# Shaping a nanobody against an ABM domain-containing protein

The target is an ABM domain-containing protein from Actinomycetota: MSVMVILRFRGGADFGGRLQPAVDVLAAKPGFEGADVVQNLDEPDLWALVMRWKDVGSYRRALGGYESKVVVVPLLSEAVDEASAYDFPERVGENIPRAGG

The starting nanobody, numbered sequentially along its chain, is: DVQLVESGGGLVQPGGSLRLSCAASGFTDEVLLLGWFRQAPGKEREFIGAIVGEGGPPYYEVSEKGRFTISRDNSKNTLYLQMNSLRPEDTAVYYCAALTINLAGALFKYWGQGTLVTVSS

Backbone model:
């Protein structure tokens, strides 16, 4: 059962092409299940990168490698400042690792 | 609270040097990136370079034949950007930035207020 990562970006008409190198790096990582680069129908300067990952661990490991940290992470830092990781409601209370409180 | 505070900006002549500092504190999640960005008027924000993860060498995207050097003083939790041989096109607001990830996979971004560097010709 996949987790979903949704990142939104403000950018001009060629912004989708700026996302491709990051998608290419992530597509080679274990647990990657797909990505779509899409554009808002009402605000054409608003883009989204929608990804699916096997689980949160796969996503976190994919961001931890050196190549991801130099190619992907700087681009992700340009995303709209909002929470980006989503899961199905029945898994959120059961599967999120908790801080050791 | 995460806090990023830049300092060291100012007016400098072409060919001059300037050292920017970023006092960084308050992280409770894993830090994926602690680095420098810049934004010239009317232009997109540009990544300069960062310390990626713990203890690795810095990574640089902007290269002017090694004119910029990023370093970190872990004893003071301070990130530095040493800029040499400055040119008018280096005029911009320089931002310290951090990207973190929590155990649930949520990304959080933190930006300083920026420090202005003006290189007058």
């Amino acid at each position: 059962m996949s987790v979903m990562v949704i990142l939104r970006f403000r950018g001009g008409a060629d912004f989708g092409g700026r996302l491709q190198p990051a998608v290419d790096v992530l597509a080679a990582k274990p647990g990657f299940e797909g990505a779509d680069v899409v554009q808002n129908l009402d605000e054409p300067d608003l883009w989204a990168l929608v990804m699916r990952w096997k689980d949160v661990g796969s996503y976190r490991r994919a961001l931890g490698g050196y190549e991801s940290k130099v190619v992907v992470v700087p681009l992700l830092s340009e995303a709209v400042d909002e929470a980006s990781a989503y899961d199905f409601p029945e898994r959120v209370g059961e599967n999120i690792p908790r801080a050791g409180g | 609270d995460v806090q990023l505070v830049e300092s060291g900006g100012g007016l400098v002549q072409p060919g001059g040097s300037l050292r920017l500092s970023c006092a960084a504190s308050g992280f409770t999640d894993e830090v994926l990136l602690l680095g420098w960005f810049r934004q010239a008027p009317g232009k997109e924000r540009e990544f300069i370079g960062a310390i990626v993860g713990e203890g690795g060498p810095p990574y640089y995207e902007v290269s002017e034949k090694g004119r910029f050097t990023i370093s970190r003083d872990n004893s003071k939790n301070t990130l530095y950007l040493q800029m040499n041989s400055l040119r008018p096109e280096d005029t911009a607001v320089y931002y310290c930035a951090a990207l973190t990830i929590n155990l649930a996979g949520a990304l959080f971004k933190y930006w300083g207020q920026g420090t202005l560097v003006t290189v007058s010709s």

All structures and binding effects described here are computed, not measured.

## The three binding loops

The first candidate, E30A+Y59P+A104V+L107K, is predicted to reduce affinity sharply, and no reliable complex emerges. In the starting binder, E30 forms a salt bridge with target R60, while Y59 and L107 rest against target V70 and L76, respectively. Removing the acid, introducing a rigid proline or placing a charge beside a leucine could each be costly. The starting design remains the parent sequence.

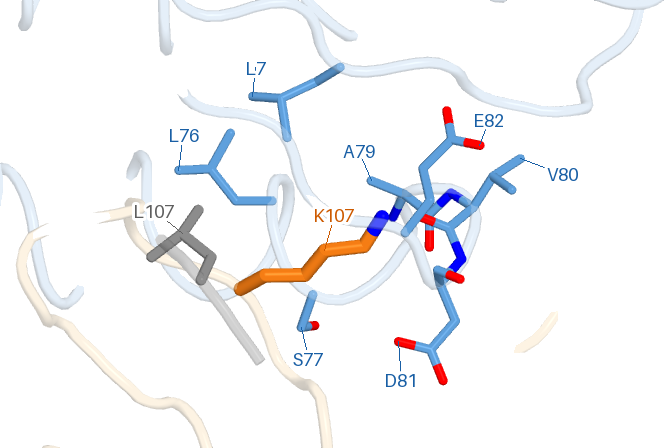
L107K is laid onto the earlier pose near target L76, S77 and D81, with the old side chain gray, the new one orange and target residues blue. In every panel, a dashed line is a polar contact in that particular model; some don't hold up in repeat predictions, and the text doesn't count them.

When introduced into CDR2, Y59L has little effect on predicted binding and is not kept. Leucine meets target V70 as tyrosine does, suggesting that this nonpolar contact needs no aromatic ring.

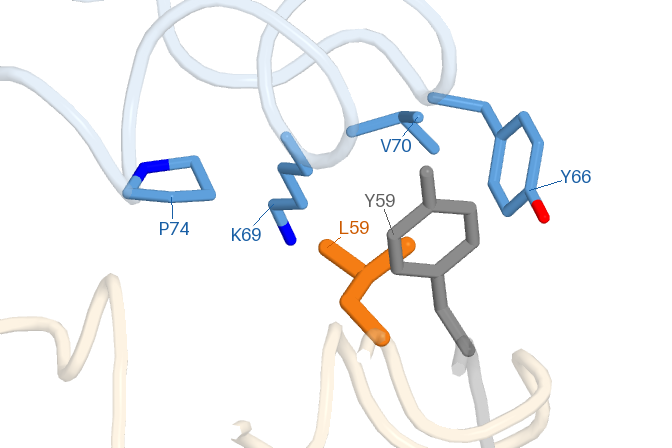
Binder Y59L is shown with target Y66, K69, V70 and P74.

Following A104Y in CDR3, modelled binding is essentially unaltered. Alanine grazes target V56, A85 and I96, whereas tyrosine reaches target P97 to no evident benefit. Alanine stays.

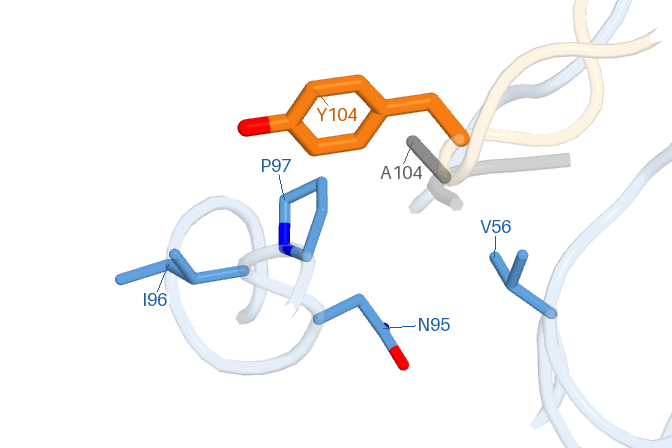
A104Y appears beside target V56, I96 and P97.

The F108R substitution in CDR3 enhances predicted affinity, and this candidate becomes the parent sequence. Neither side chain touches the target consistently, so the contacts do not explain the gain.

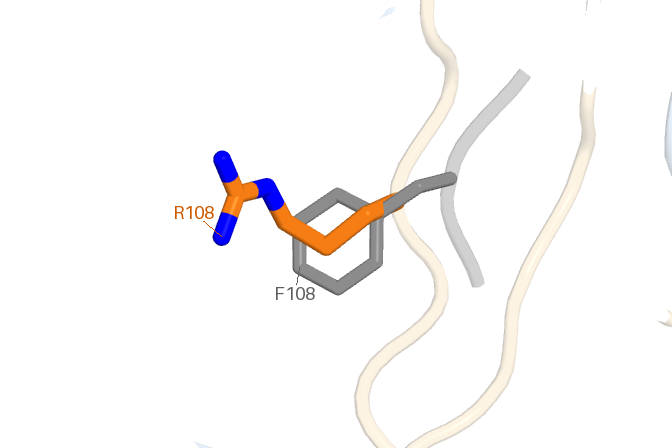
F108R is shown with no target residue near enough to draw.

Placed in CDR1, L33Y impairs computed binding. Tyrosine keeps leucine's contacts with target V73 and S77 and adds a hydrogen bond to the serine. However, binder V52 loses target V73 and binder L99 loses target S77, so the larger ring may displace its neighbours. Leucine is retained.

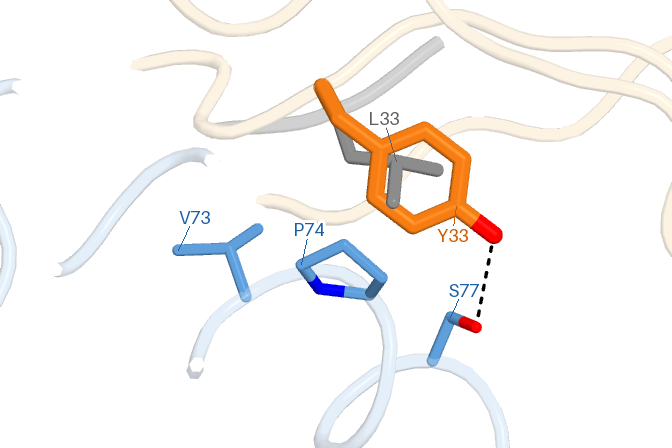
L33Y is drawn with target V73, P74 and S77.

## CDR3 along the target's helices and loop

Following N102D+L103F+A104S+L107E, predicted binding is greatly reduced, and the binder cannot be placed reliably. In the parent sequence, which stands, N102 makes a backbone hydrogen bond to target R60, and L107 brushes target L7, Y59, L76 and S84. Glutamate may suit that largely nonpolar patch poorly, though its effect is not isolated.

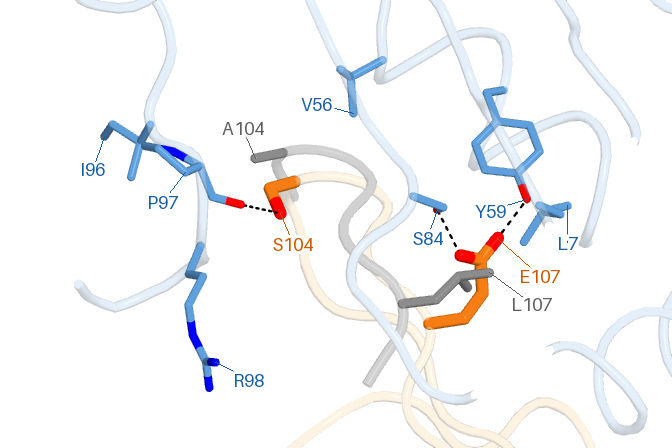
L107E and A104S appear with target L7, V56, Y59 and S84.

The I101L substitution reduces expected affinity and is dropped. Leucine still lies against target R60 and also reaches target L63, while binder L32 gains target V73. These added contacts leave the loss unexplained.

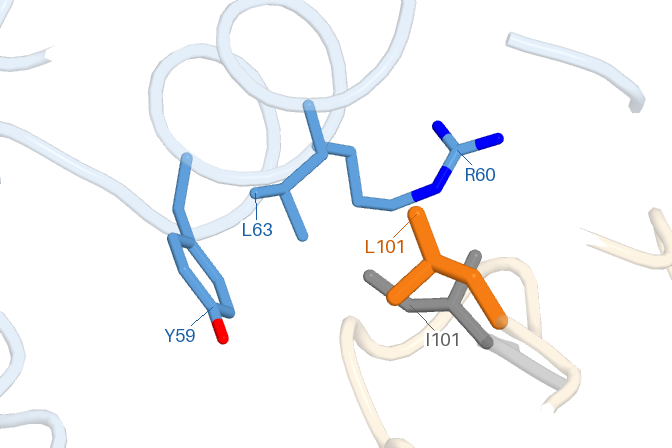
I101L is shown beside target Y59, R60 and L63.

When introduced into this binder, L99H impairs modelled binding. Leucine sits against target L76 and S77; histidine keeps the serine but trades L76 for V73, and nearby contacts rearrange. A polar ring is probably a poorer partner for this mostly hydrophobic helix face, and leucine stays.

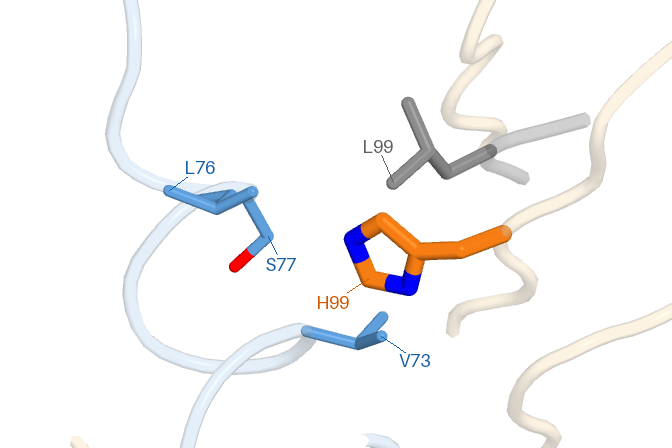
L99H is drawn with target V73, L76 and S77.

Following L103F, computed binding is about the same. Phenylalanine leans on target R60, which leucine only skims, but the closer contact brings no clear advantage and is not carried forward.

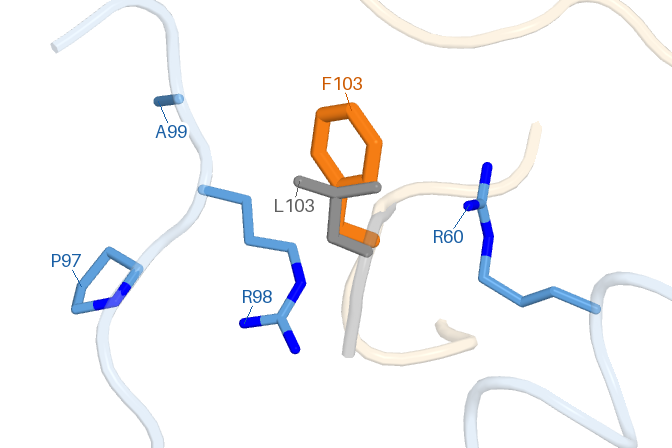
L103F appears near target R60, P97 and R98.

The Y59G+L103G+G105S+L107F combination reduces predicted affinity and is set aside. Binder S105 hydrogen-bonds to the backbone of target S84 and A85, and F107 settles against target L63 and L76. Yet the binder shifts, its position 59 loses target P74, and the backbone hydrogen bond to target R60 passes from N102 to G103. Added flexibility from the glycines may outweigh the new contacts.

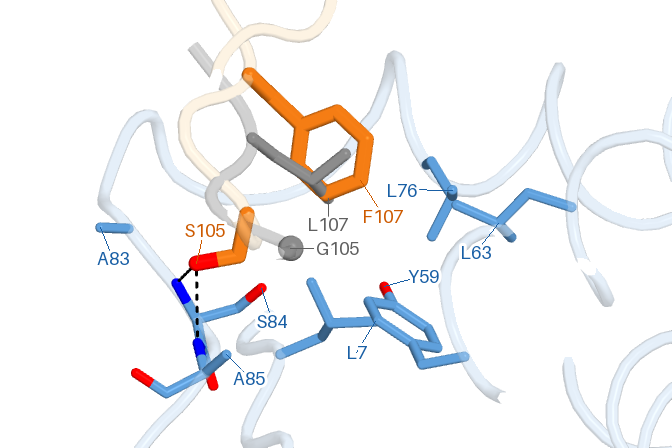
L107F and G105S are shown with target L63, L76, S84 and A85.

Introduced together, L99S+I101W+L103E+L107Y severely impair predicted binding, leaving no dependable model of the complex. Serine removes nonpolar bulk facing target L76, while the large aromatics may crowd the surface around target R60 and L76. The causes cannot be separated, and the parent sequence stands.

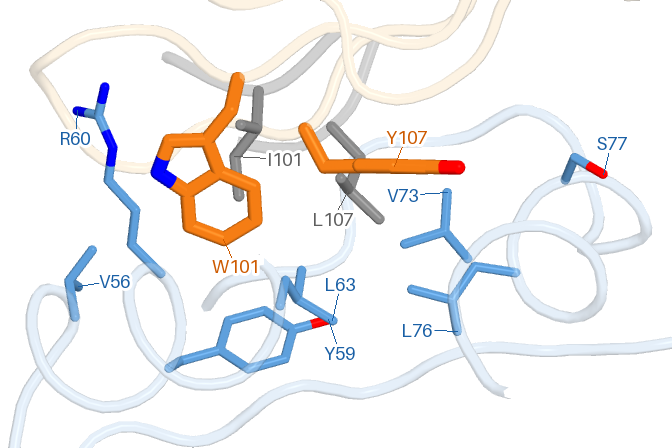
I101W and L107Y appear with target R60, L63 and L76.

Following A106N, modelled binding is enhanced. Alanine has no lasting contact, whereas asparagine lies against target A83 and A85 and hydrogen-bonds to the backbone of target S84 and A85. Binder K109 also gains a backbone hydrogen bond to target D81. An amide can both donate and accept hydrogen bonds, which plausibly suits this loop's accessible backbone. A106N joins the parent sequence.

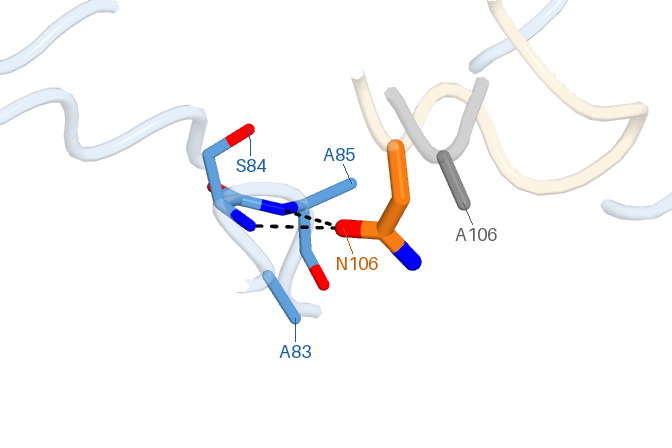
A106N is drawn beside target A83, S84 and A85.

## CDR2 and the middle of CDR3

The E54R+G55E+P57I+A104R combination greatly enhances predicted affinity, and all four mutations are carried forward. The three CDR2 positions previously make no consistent contact. Now E55 forms a salt bridge with target K69, I57 nestles against target Y66 and K69, and framework F47 gains target E78. Binder R54 remains unengaged, and R104 only grazes the target. Charge pairing and nonpolar contact around target K69 offer a likely explanation, although no single mutation can be credited.

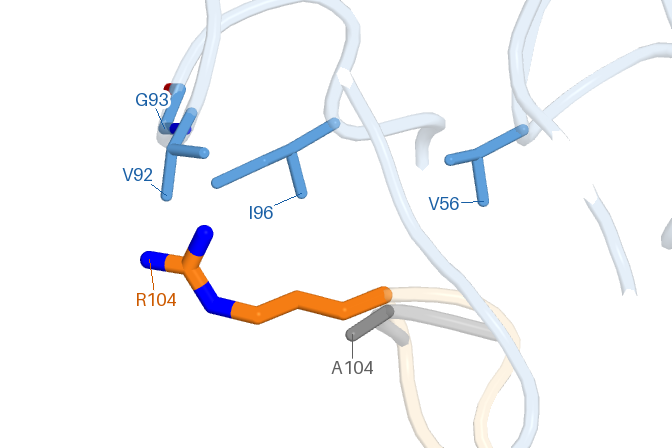
A104R is shown with target V56, V92 and I96.

In this new parent sequence, L103I has no appreciable effect on computed binding and is not kept. Both isomers merely brush target V56 and R60, so branching seems to matter little here.

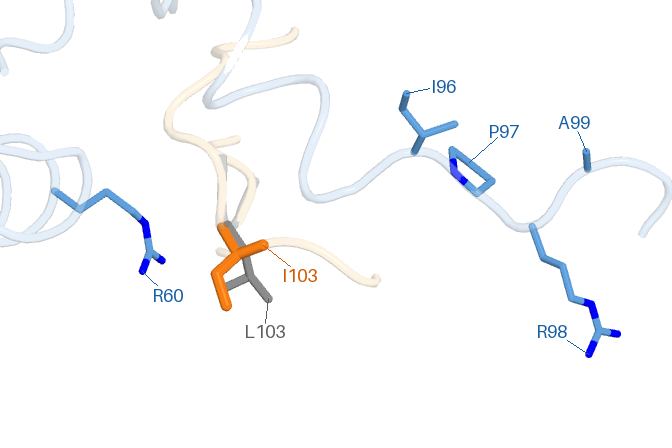
L103I appears near target R60, I96 and P97.

Following L103R, expected binding is essentially unaltered. Arginine adds only a glancing contact with target R98, consistent with a peripheral position that tolerates a positive charge. Leucine remains.

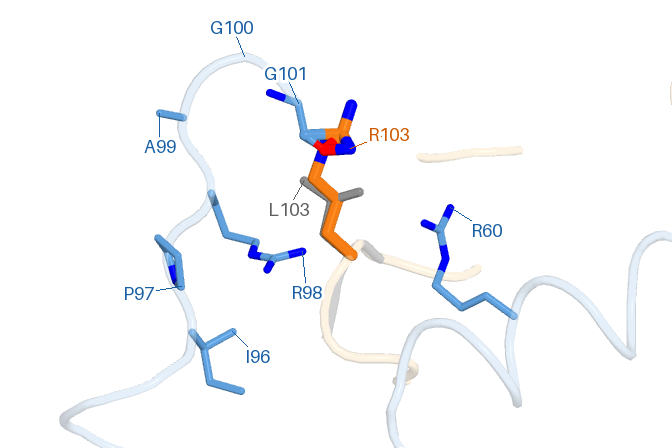
L103R is drawn with target R60, P97 and R98.

## Around target S77 and the adjoining loop

The G53F+L99D+R104G+N106S combination sharply reduces predicted affinity and is discarded. Binder D99 hydrogen-bonds to target S77 but gives up target L76, and S106 bonds to target S84 while losing asparagine's hold on target A83 and A85. The binder also moves, and framework F47 parts from target P74 and E78. A partly buried acid and a shorter reach to the loop may both contribute.

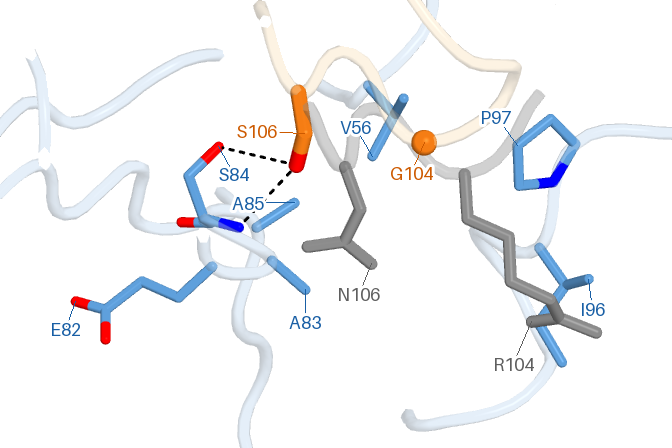
N106S and R104G are shown with target V56, A83, S84 and A85.

When introduced into CDR1, L33K strongly impairs modelled binding. Lysine still meets target V73 and S77 and hydrogen-bonds to the serine, but binder F47 loses target P74 and E78, and binder E55 no longer presses against target K69. As with tyrosine here, a longer, more polar side chain appears to unsettle contacts elsewhere. Leucine stays.

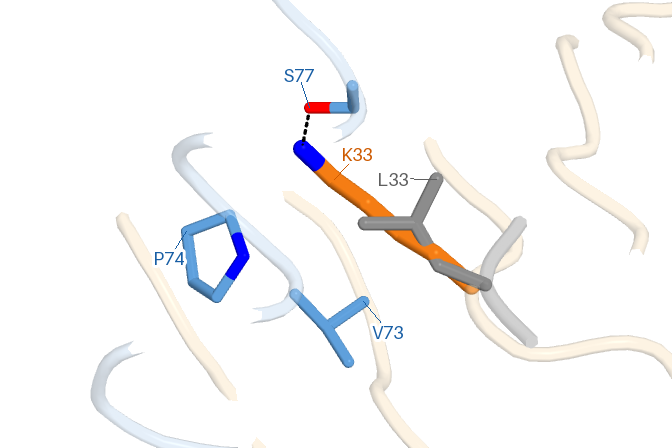
L33K appears beside target V73, P74 and S77.

Following N102Q+R104W+G105V+K109N, computed binding is greatly reduced, and the parent sequence is kept. Binder Q102 preserves the backbone hydrogen bond to target R60, but N109 loses lysine's bond to the backbone of target S77. Binder V105 presses against target V56, Y59 and R60, while binder L33, F47 and V52 lose target S77, E78 and V73, respectively. Added bulk at 105 or lost reach at 109 could be responsible, but neither is tested alone.

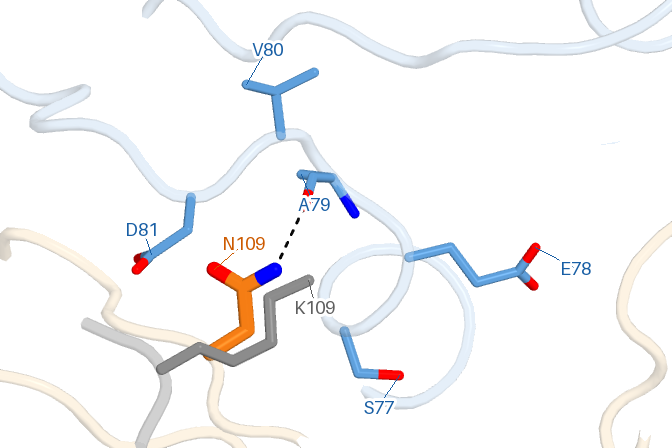
K109N is drawn with target S77, A79 and D81.

## The whole interface

The best design carries E54R+G55E+P57I+A104R+A106N+F108R, has a confidently modelled interface, and is predicted to bind far better than the start: DVQLVESGGGLVQPGGSLRLSCAASGFTDEVLLLGWFRQAPGKEREFIGAIVGREGIPYYEVSEKGRFTISRDNSKNTLYLQMNSLRPEDTAVYYCAALTINLRGNLRKYWGQGTLVTVSS

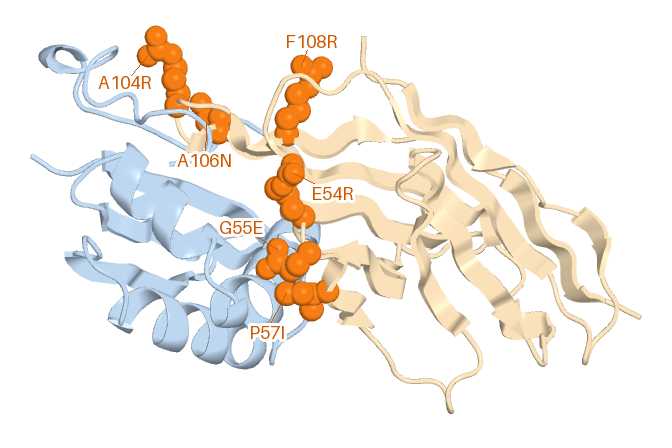
The final complex shows the target in pale blue, the binder in pale orange and the side chains that differ from the start as orange spheres.

The predictions favor nonpolar side chains along the target helix spanning V73 to E78, supplied by binder L33, V52, L99 and L107 and framework F37 and F47. Around this core, they favor complementary polar groups: an amide at binder 106 for the backbone of target S84 and A85, and an acid at 55 with an aliphatic residue at 57 beside target K69 and Y66, although that pair is tested only within a larger set.

The favored design also keeps binder E30 and N102 facing target R60, and K109 bonding to the target backbone from S77 to D81. Isoleucine is preferred over leucine at binder 101, and arginine over phenylalanine at 108, for reasons the contacts do not reveal. Binder positions 59, 103 and 104 tolerate the single mutations tried.

The predictions argue against larger or more polar replacements for binder L33 and L99 and, less certainly, against charged or aromatic residues at 107. They favor adding contacts from unengaged loop positions while leaving the hydrophobic core undisturbed.